The starting design is a 68-residue minibinder modelled against an N-acetyltransferase from Alteromonadales. Its N-terminal loop lies along the target's surface, with three helices adding contacts. Everything said here about binding, structures and outcomes alike, is computed rather than measured.

Target sequence: MKIVCETKRLTVRQFEFSDAAFVIQLLNDDLFIRFIGDKNVRTQEDAINYLKTGPMASYEQHGFSLNLVCLKENYTPIGMCGLLKRDELESPDLGYAFLPEYSGKGYAREAAENALKTVMKTCSLDKVVAVTHPDNVRSNKLLETIGFRFKETIEWYGSQNNLYEYLG

Starting design: MADSYLDDPEFVRLAKAALASMTPEERAAFRRELERNLPPEAKGNMGARQKYYRAKYQEMIDQYRRSQ

Predicted starting complex, target first:
């Protein structure tokens, strides 16, 4: 088990293959599929392949990826959070997704803020970005609360989007 | 990009209740129709997708509440 950071209420750790069941649960949640997208991860074999080619490959290649977020008190997995290196962006970007039943409790902000700062330090990253739709008030507010600053509007897959940045 | 979704417990509660009021076939048809009508700017743009689905799920919630 490799811990990325611990917060007041959360442990953020790297994924392990034993997390396959949670990956299936999260990625097949109806709201995940509708609002994030369908990753086509249905079986344990699919989840192992998702972990192998996604987070685990990225830990090896970049030193960072999405991580499992657990409640500290009982080790219950509740979501994922971390930095992603996408070919379309020059800097890593912040990503997270939580089971809907854990919404409204400040967990996303707590995990994202602490994981961002820890990974930027341990991986010597000078800048992290985030791309949001201008009308996504909740995402924009969360990023600003964490300390991202609006930089500019960019063209992103056919529409105007906010580009935020966080400087280390 | 930030993958923030549904940090809104009232919206989540109502969306789940509205979906639960449908048969499995109705839910599947609802989801297929919404995905079929996904606007072009939302393909490959997470924020635009979220805006679209938020609005459509709100319409579903509003209809559900009127039927109560």
């Amino acid at each position: 088990m490799k811990i990325v950071c611990e917060t007041k209420r959360l442990t953020v750790r790297q994924f392990e293959f034993s997390d396959a069941a949670f990956v299936i649960q999260l990625l097949n949640d109806d709201l995940f599929i509708r609002f994030i997208g369908d990753k086509n991860v249905r079986t344990q074999e699919d989840a192992i392949n998702y972990l192998k080619t996604g987070p685990m490959a990225s830990y090896e290649q970049h030193g960072f990826s999405l991580n499992l977020v657990c409640l500290k008190e009982n080790y219950t997995p509740i979501g994922m959070c971390g930095l992603l290196k996408r070919d379309e962006l020059e800097s890593p970007d912040l990503g997270y997704a939580f089971l809907p039943e854990y919404s409204g409790k400040g967990y996303a902000r707590e995990a994202a803020e602490n994981a961002l700062k820890t990974v930027m330090k341990t991986c010597s990253l000078d800048k992290v970005v985030a791309v949001t739709h201008p009308d996504n008030v909740r995402s924009n507010k969360l990023l600003e609360t964490i300390g991202f600053r609006f930089k500019e509007t960019i063209e992103w897959y056919g529409s105007q989007n906010n580009l935020y940045e966080y400087l280390g | 990009m930030a993958d923030s979704y549904l940090d809104d417990p009232e919206f989540v509660r109502l969306a789940k209740a509205a979906l639960a009021s449908m048969t499995p076939e109705e839910r599947a048809a609802f989801r297929r129709e919404l995905e079929r009508n996904l606007p072009p700017e939302a393909k490959g743009n997470m924020g635009a997708r979220q805006k679209y689905y938020r609005a459509k799920y709100q319409e579903m919630i509003d209809q559900y509440r009127r039927s109560q």

The binder's Tyr5, Leu6, Phe11, Tyr53 and Tyr57 gather around the target's Phe35, while its Asp8 and Arg31 form salt bridges with the target's Arg138 and Asp30. Each variant is made from the incumbent, the best design so far, and compared with it.

The first variant changes serine 4 to aspartate. This loop serine hydrogen-bonds to the target's Ser139. The prediction is that the incumbent is matched as a binder, so it stays. Asp4 rests against the target's Tyr96 and reaches Ser139 through its backbone, apparently trading one polar contact for another.

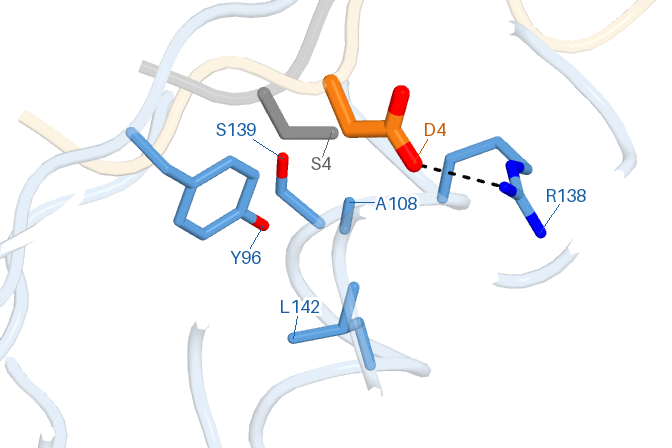
Serine 4 to aspartate near the target's Tyr96, Arg138 and Ser139, with the old side chain gray, the new one orange and target residues blue. Here and below, any dashes link polar atoms that lie close in one sampled model; the text counts only contacts that most of the models share.

Next come methionine 1 to tryptophan and tyrosine 53 to phenylalanine. The methionine touches the target's Val131 and Trp156; the tyrosine, in the third helix, lies against its Arg34 and Phe35. The pair is predicted to preserve affinity and is not kept. Trp1 settles against the target's Ile36 and the strand around Tyr96, while Phe53 keeps the tyrosine's partners, suggesting the hydroxyl is dispensable.

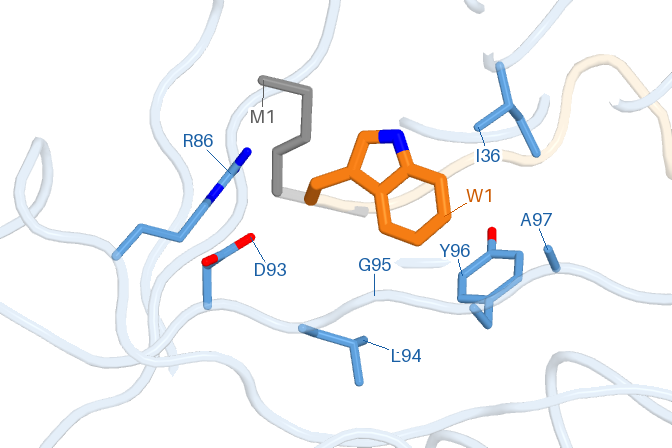
Methionine 1 to tryptophan, with the target's Ile36 and Asp93 through Ala97.

Another variant combines tyrosine 5 to valine with tyrosine 53 to tryptophan. Both original rings touch the target's Phe35. Against the incumbent, predicted affinity drops sharply. No reliable pose emerges, so shrinking one ring and enlarging the other cannot be judged separately.

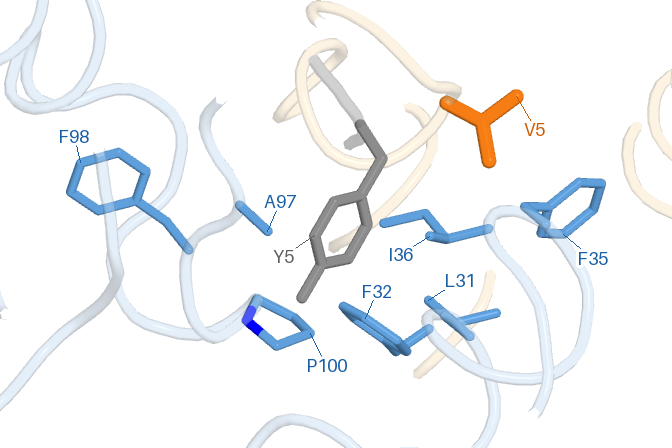
Tyrosine 5 to valine, with the target's Leu31, Phe35 and Pro100.

Leucine 6 to valine shortens a side chain resting on the target's Leu31 and Phe35. With this mutation, the binder is expected to bind about equally well, and the incumbent stays. Val6 contacts the target's Tyr96 and Phe98 instead. Its backbone bonds to the target's Ser103 and Gly104, perhaps compensating as the binder's Asp7 lets go of both.

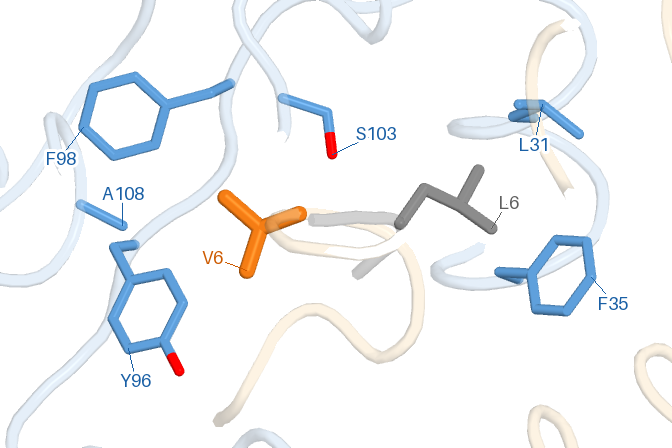
Leucine 6 to valine among the target's Leu31, Phe35, Tyr96 and Phe98.

Alanine 2 to asparagine arrives together with serine 4 to aspartate. The alanine touches the target's Tyr96, and the serine bonds to its Ser139. The computed verdict is favorable, and this variant becomes the incumbent. Asn2 stays on Tyr96, while Asp4 now lies against the target's Arg138, a plausible match of charges. Elsewhere, the binder's Glu35 gains a salt bridge to the target's Arg34, though that also appears in neutral variants. Asp4 alone made little difference, so Asn2 seems to matter, by itself or in partnership.

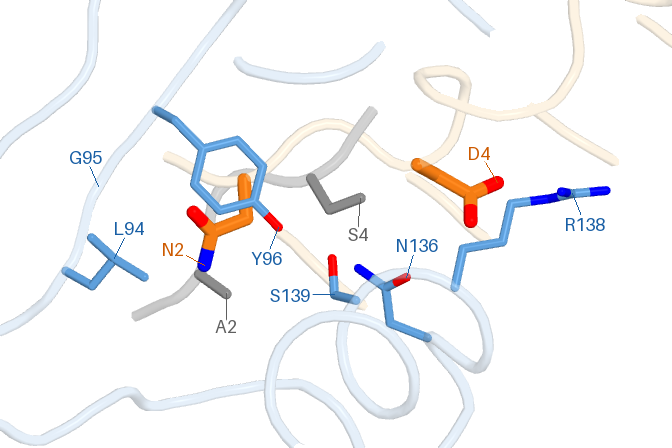
Alanine 2 to asparagine and serine 4 to aspartate near the target's Tyr96, Arg138 and Ser139, with the old binder overlaid on the new pose.

Arginine 49 to threonine alters a third-helix residue that hydrogen-bonds to the backbone of the target's Ile33 and Arg34. With threonine in place, predicted binding is far weaker than the incumbent's. Thr49 makes no lasting contact, probably because it is too short. Those backbone bonds seem to outweigh any repulsion between the two arginines.

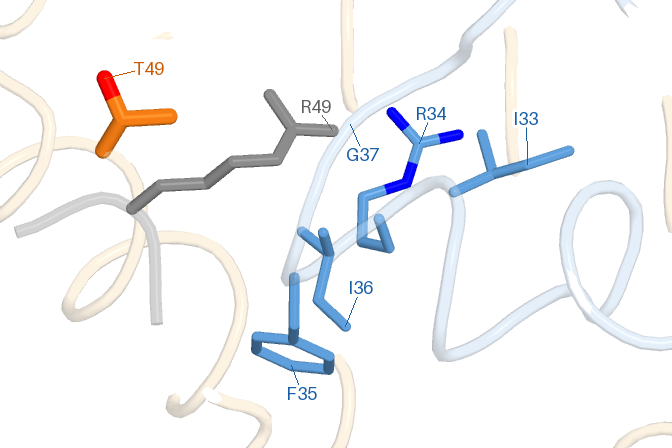
Arginine 49 to threonine beside the target's Ile33, Arg34 and Phe35.

Alanine 48 to phenylalanine enlarges a third-helix residue that only grazes the target's His133. Here the incumbent is predicted to remain the better binder. Phe48 does pack against His133, but the binder's Gln50 loses its bond to the backbone of the target's Phe35. The bulky ring may nudge the helix.

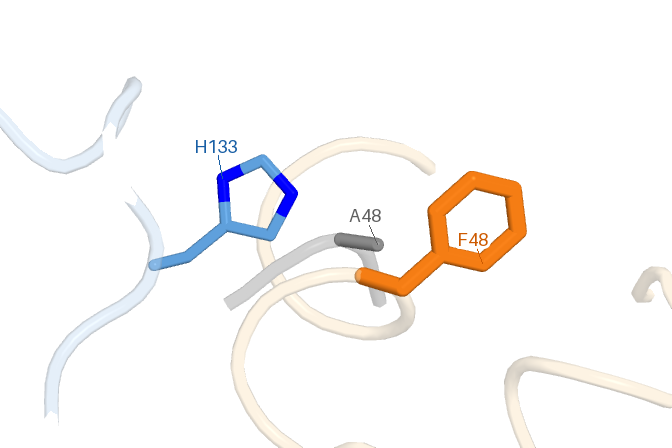
Alanine 48 to phenylalanine beside the target's His133.

Methionine 1 to leucine is paired with arginine 49 to lysine. In the incumbent, the methionine touches the target's Leu66 and Met80 and pairs backbones with its Tyr96; the arginine holds the backbone of the target's Ile33 and Arg34. The combination is predicted to lower affinity. Leu1 lies on the target's Gly95 and Tyr96, and Lys49 finds no stable partner. Either could be responsible, but positive charge alone does not appear to reproduce arginine's bonds.

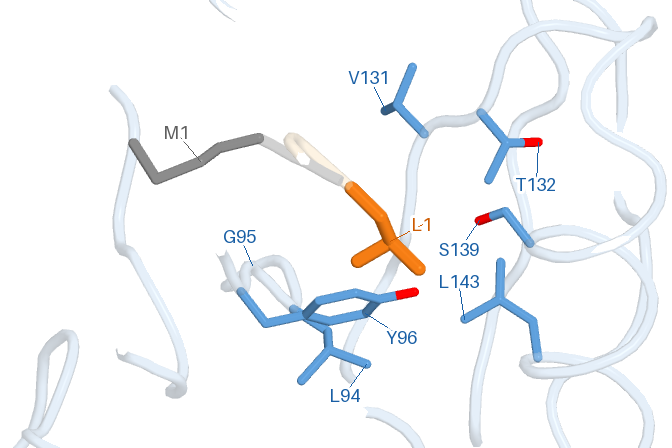
Methionine 1 to leucine, with the target's Leu94, Gly95 and Tyr96.

Tyrosine 5 to isoleucine replaces a ring that now spans the target's Leu31, Phe35 and Pro100. Relative to the incumbent, computed affinity falls. Ile5 keeps only Phe35. A compact, branched side chain probably covers too little of this hydrophobic patch, which also fits the earlier valine variant.

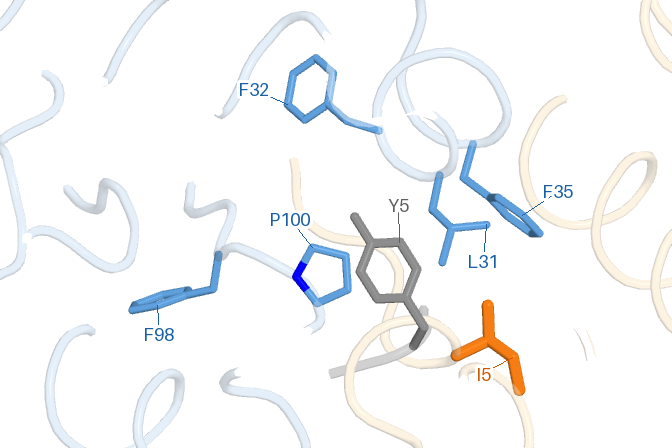
Tyrosine 5 to isoleucine among the target's Leu31, Phe35 and Pro100.

The next variant makes lysine 43 to proline and arginine 54 to lysine. The lysine sits in a loop with no consistent target contact, and the arginine lies near the target's like-charged Arg138. This binder is expected to bind much worse. Pro43 stays out of contact, Lys54 just brushes the target's Phe35, and the binder's Asp8 and Glu35 lose their salt bridges. Proline might distort the loop, but neither mutation is isolated.

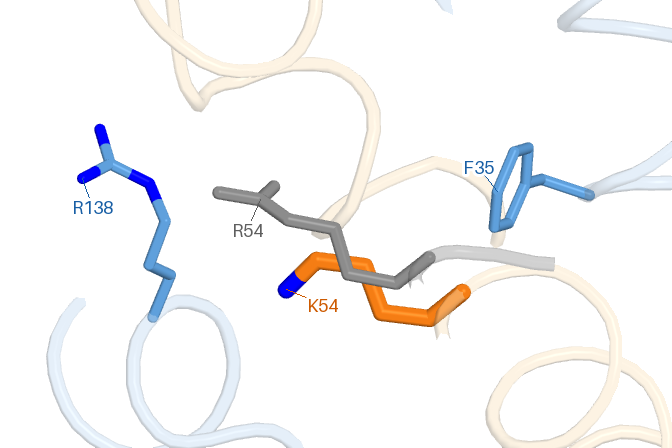
Arginine 54 to lysine, with the target's Phe35 and Arg138.

Aspartate 3 to asparagine removes a charge from a residue that touches the target's Ile36 and bonds to the backbone of its Phe98. The predicted verdict is favorable, so Asn3 joins Asn2 and Asp4 in a new incumbent. It keeps both contacts and adds the target's Ala97, while its two neighbors gain hydrogen bonds to the target's Ser139. A neutral amide is probably easier to bury in these largely nonpolar surroundings.

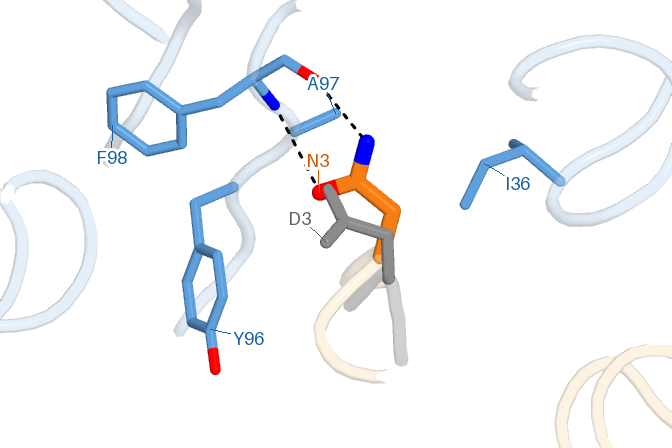
Aspartate 3 to asparagine, with the target's Ile36, Ala97 and Phe98.

Leucine 6 to valine returns, alongside glutamate 35 to alanine. The leucine rests on the target's Leu31 and Phe35, and the glutamate, in the second helix, pairs with its Arg34. With both in place, modelled binding is far weaker than the incumbent's. No convincing pose is found. Since Val6 was tolerated before, suspicion falls on losing the salt bridge, although the loop around position 6 has since changed.

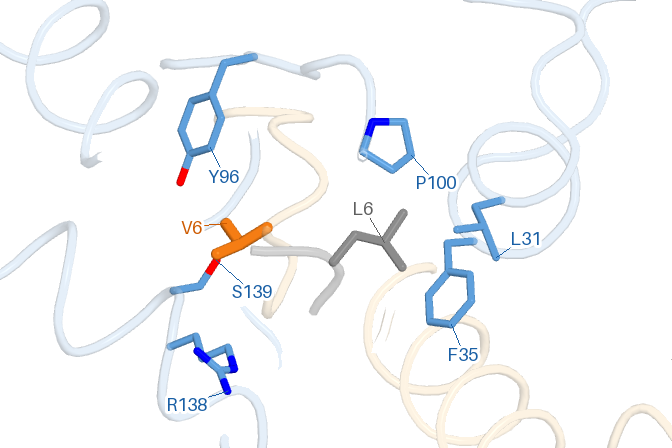
Leucine 6 to valine near the target's Leu31 and Phe35, with the variant overlaid on the earlier pose.

Asparagine 3 to tyrosine puts a ring where the amide touches the target's Ile36 and Ala97 and bonds to its Phe98 backbone. The incumbent is predicted to be the better binder. Tyr3 packs along the target's Tyr96, Ala97 and Phe98 but gives up the hydrogen bond, suggesting that a small polar group suits this spot better than bulk.

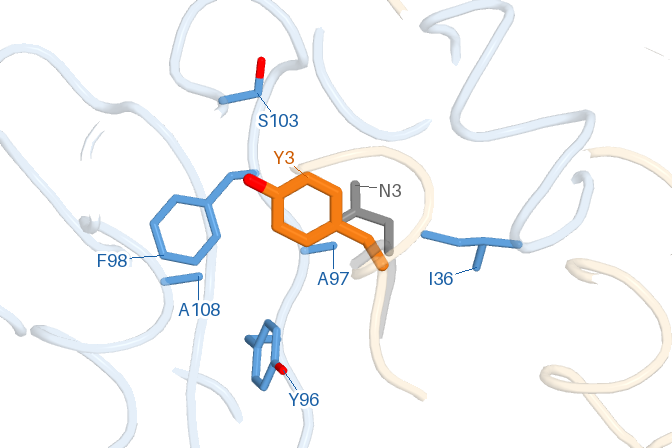
Asparagine 3 to tyrosine, with the target's Ile36, Tyr96, Ala97 and Phe98.

Leucine 6 to methionine comes with phenylalanine 11 to lysine, in the first helix. Both original residues contact the target's Phe35. The variant is predicted to lower affinity greatly. The pose shifts, leaving Met6 skimming the target's Asn136 and Arg138 while Lys11 stays against Phe35. A charge in this hydrophobic cluster is a plausible cause, though the methionine may contribute.

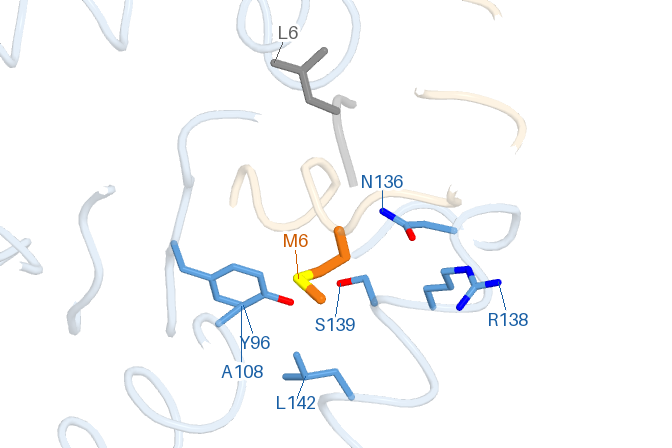
Leucine 6 to methionine near the target's Asn136 and Arg138, with the old binder overlaid on the new pose.

Phenylalanine 11 to leucine is combined with glutamate 35 to threonine, at residues contacting the target's Phe35 and Arg34 respectively. From the incumbent's baseline, computed affinity falls steeply. There is no dependable pose to inspect. Losing the ring, the acid or both could account for it.

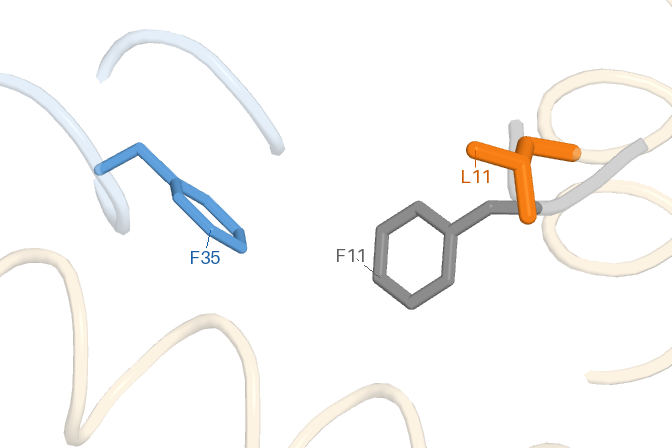
Phenylalanine 11 to leucine beside the target's Phe35, with the variant overlaid on the earlier pose.

Aspartate 7 to glutamate lengthens a loop side chain that hydrogen-bonds to the backbone of the target's Gly104. With this mutation, the binder is expected to bind far worse. Glu7 keeps a backbone bond to the target's Arg138 but loses Gly104, and the binder's Asp4 slips from the target's Tyr96 and Arg138. The extra methylene probably misplaces the acid and, unlike in the lone Val6 variant, no neighbor takes over the bond.

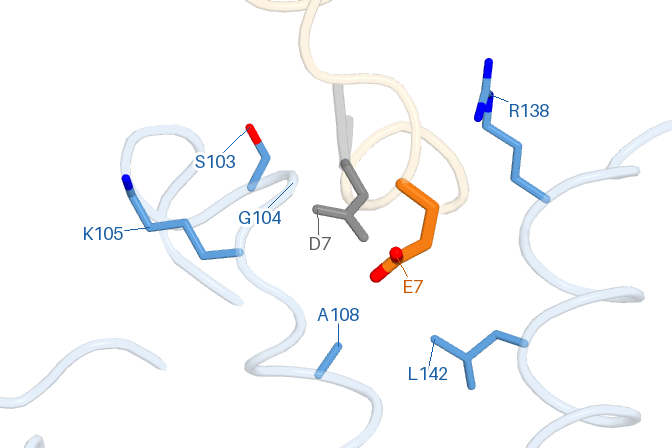
Aspartate 7 to glutamate, with the target's Ser103, Gly104 and Arg138.

The best design overall carries alanine 2 to asparagine, aspartate 3 to asparagine and serine 4 to aspartate. It is predicted to bind far better than the starting design, with a confidently modelled interface.

Final design: MNNDYLDDPEFVRLAKAALASMTPEERAAFRRELERNLPPEAKGNMGARQKYYRAKYQEMIDQYRRSQ

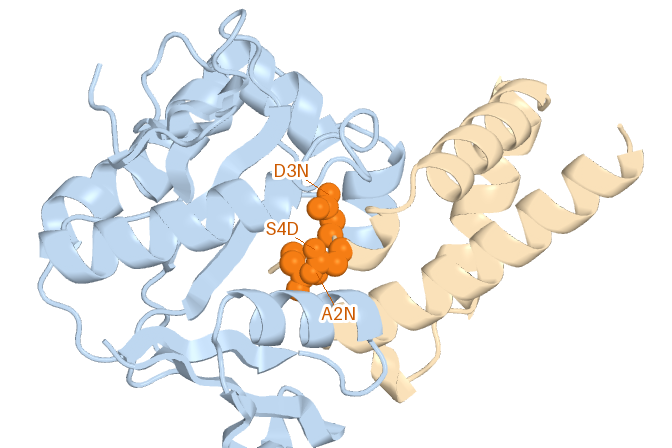
The final complex, with the target pale blue, the binder pale orange and side chains that differ from the start as orange spheres.

For this target, the predictions favor a binder loop of short, precisely placed polar side chains. Asn2 and Asp4 meet the target's Tyr96 and Ser139, neutral Asn3 bonds to its Phe98 backbone, and Asp7 reaches its Gly104. Around the target's Phe35, they favor a hydrophobic cluster, with a ring at binder position 5 and, less certainly, at 11 and 53. They also favor Arg49 for holding the target's backbone, and probably an acid at binder position 35 facing the target's Arg34.

Binder positions 1 and 6 tolerate some hydrophobic swaps, without predicted gain. The changes to avoid are bulky rings at 3 or 48, a longer acid at 7 and a shorter side chain at 49. On weaker evidence from paired mutations, the predictions also discourage a charge at 11, and proline at 43 together with lysine at 54.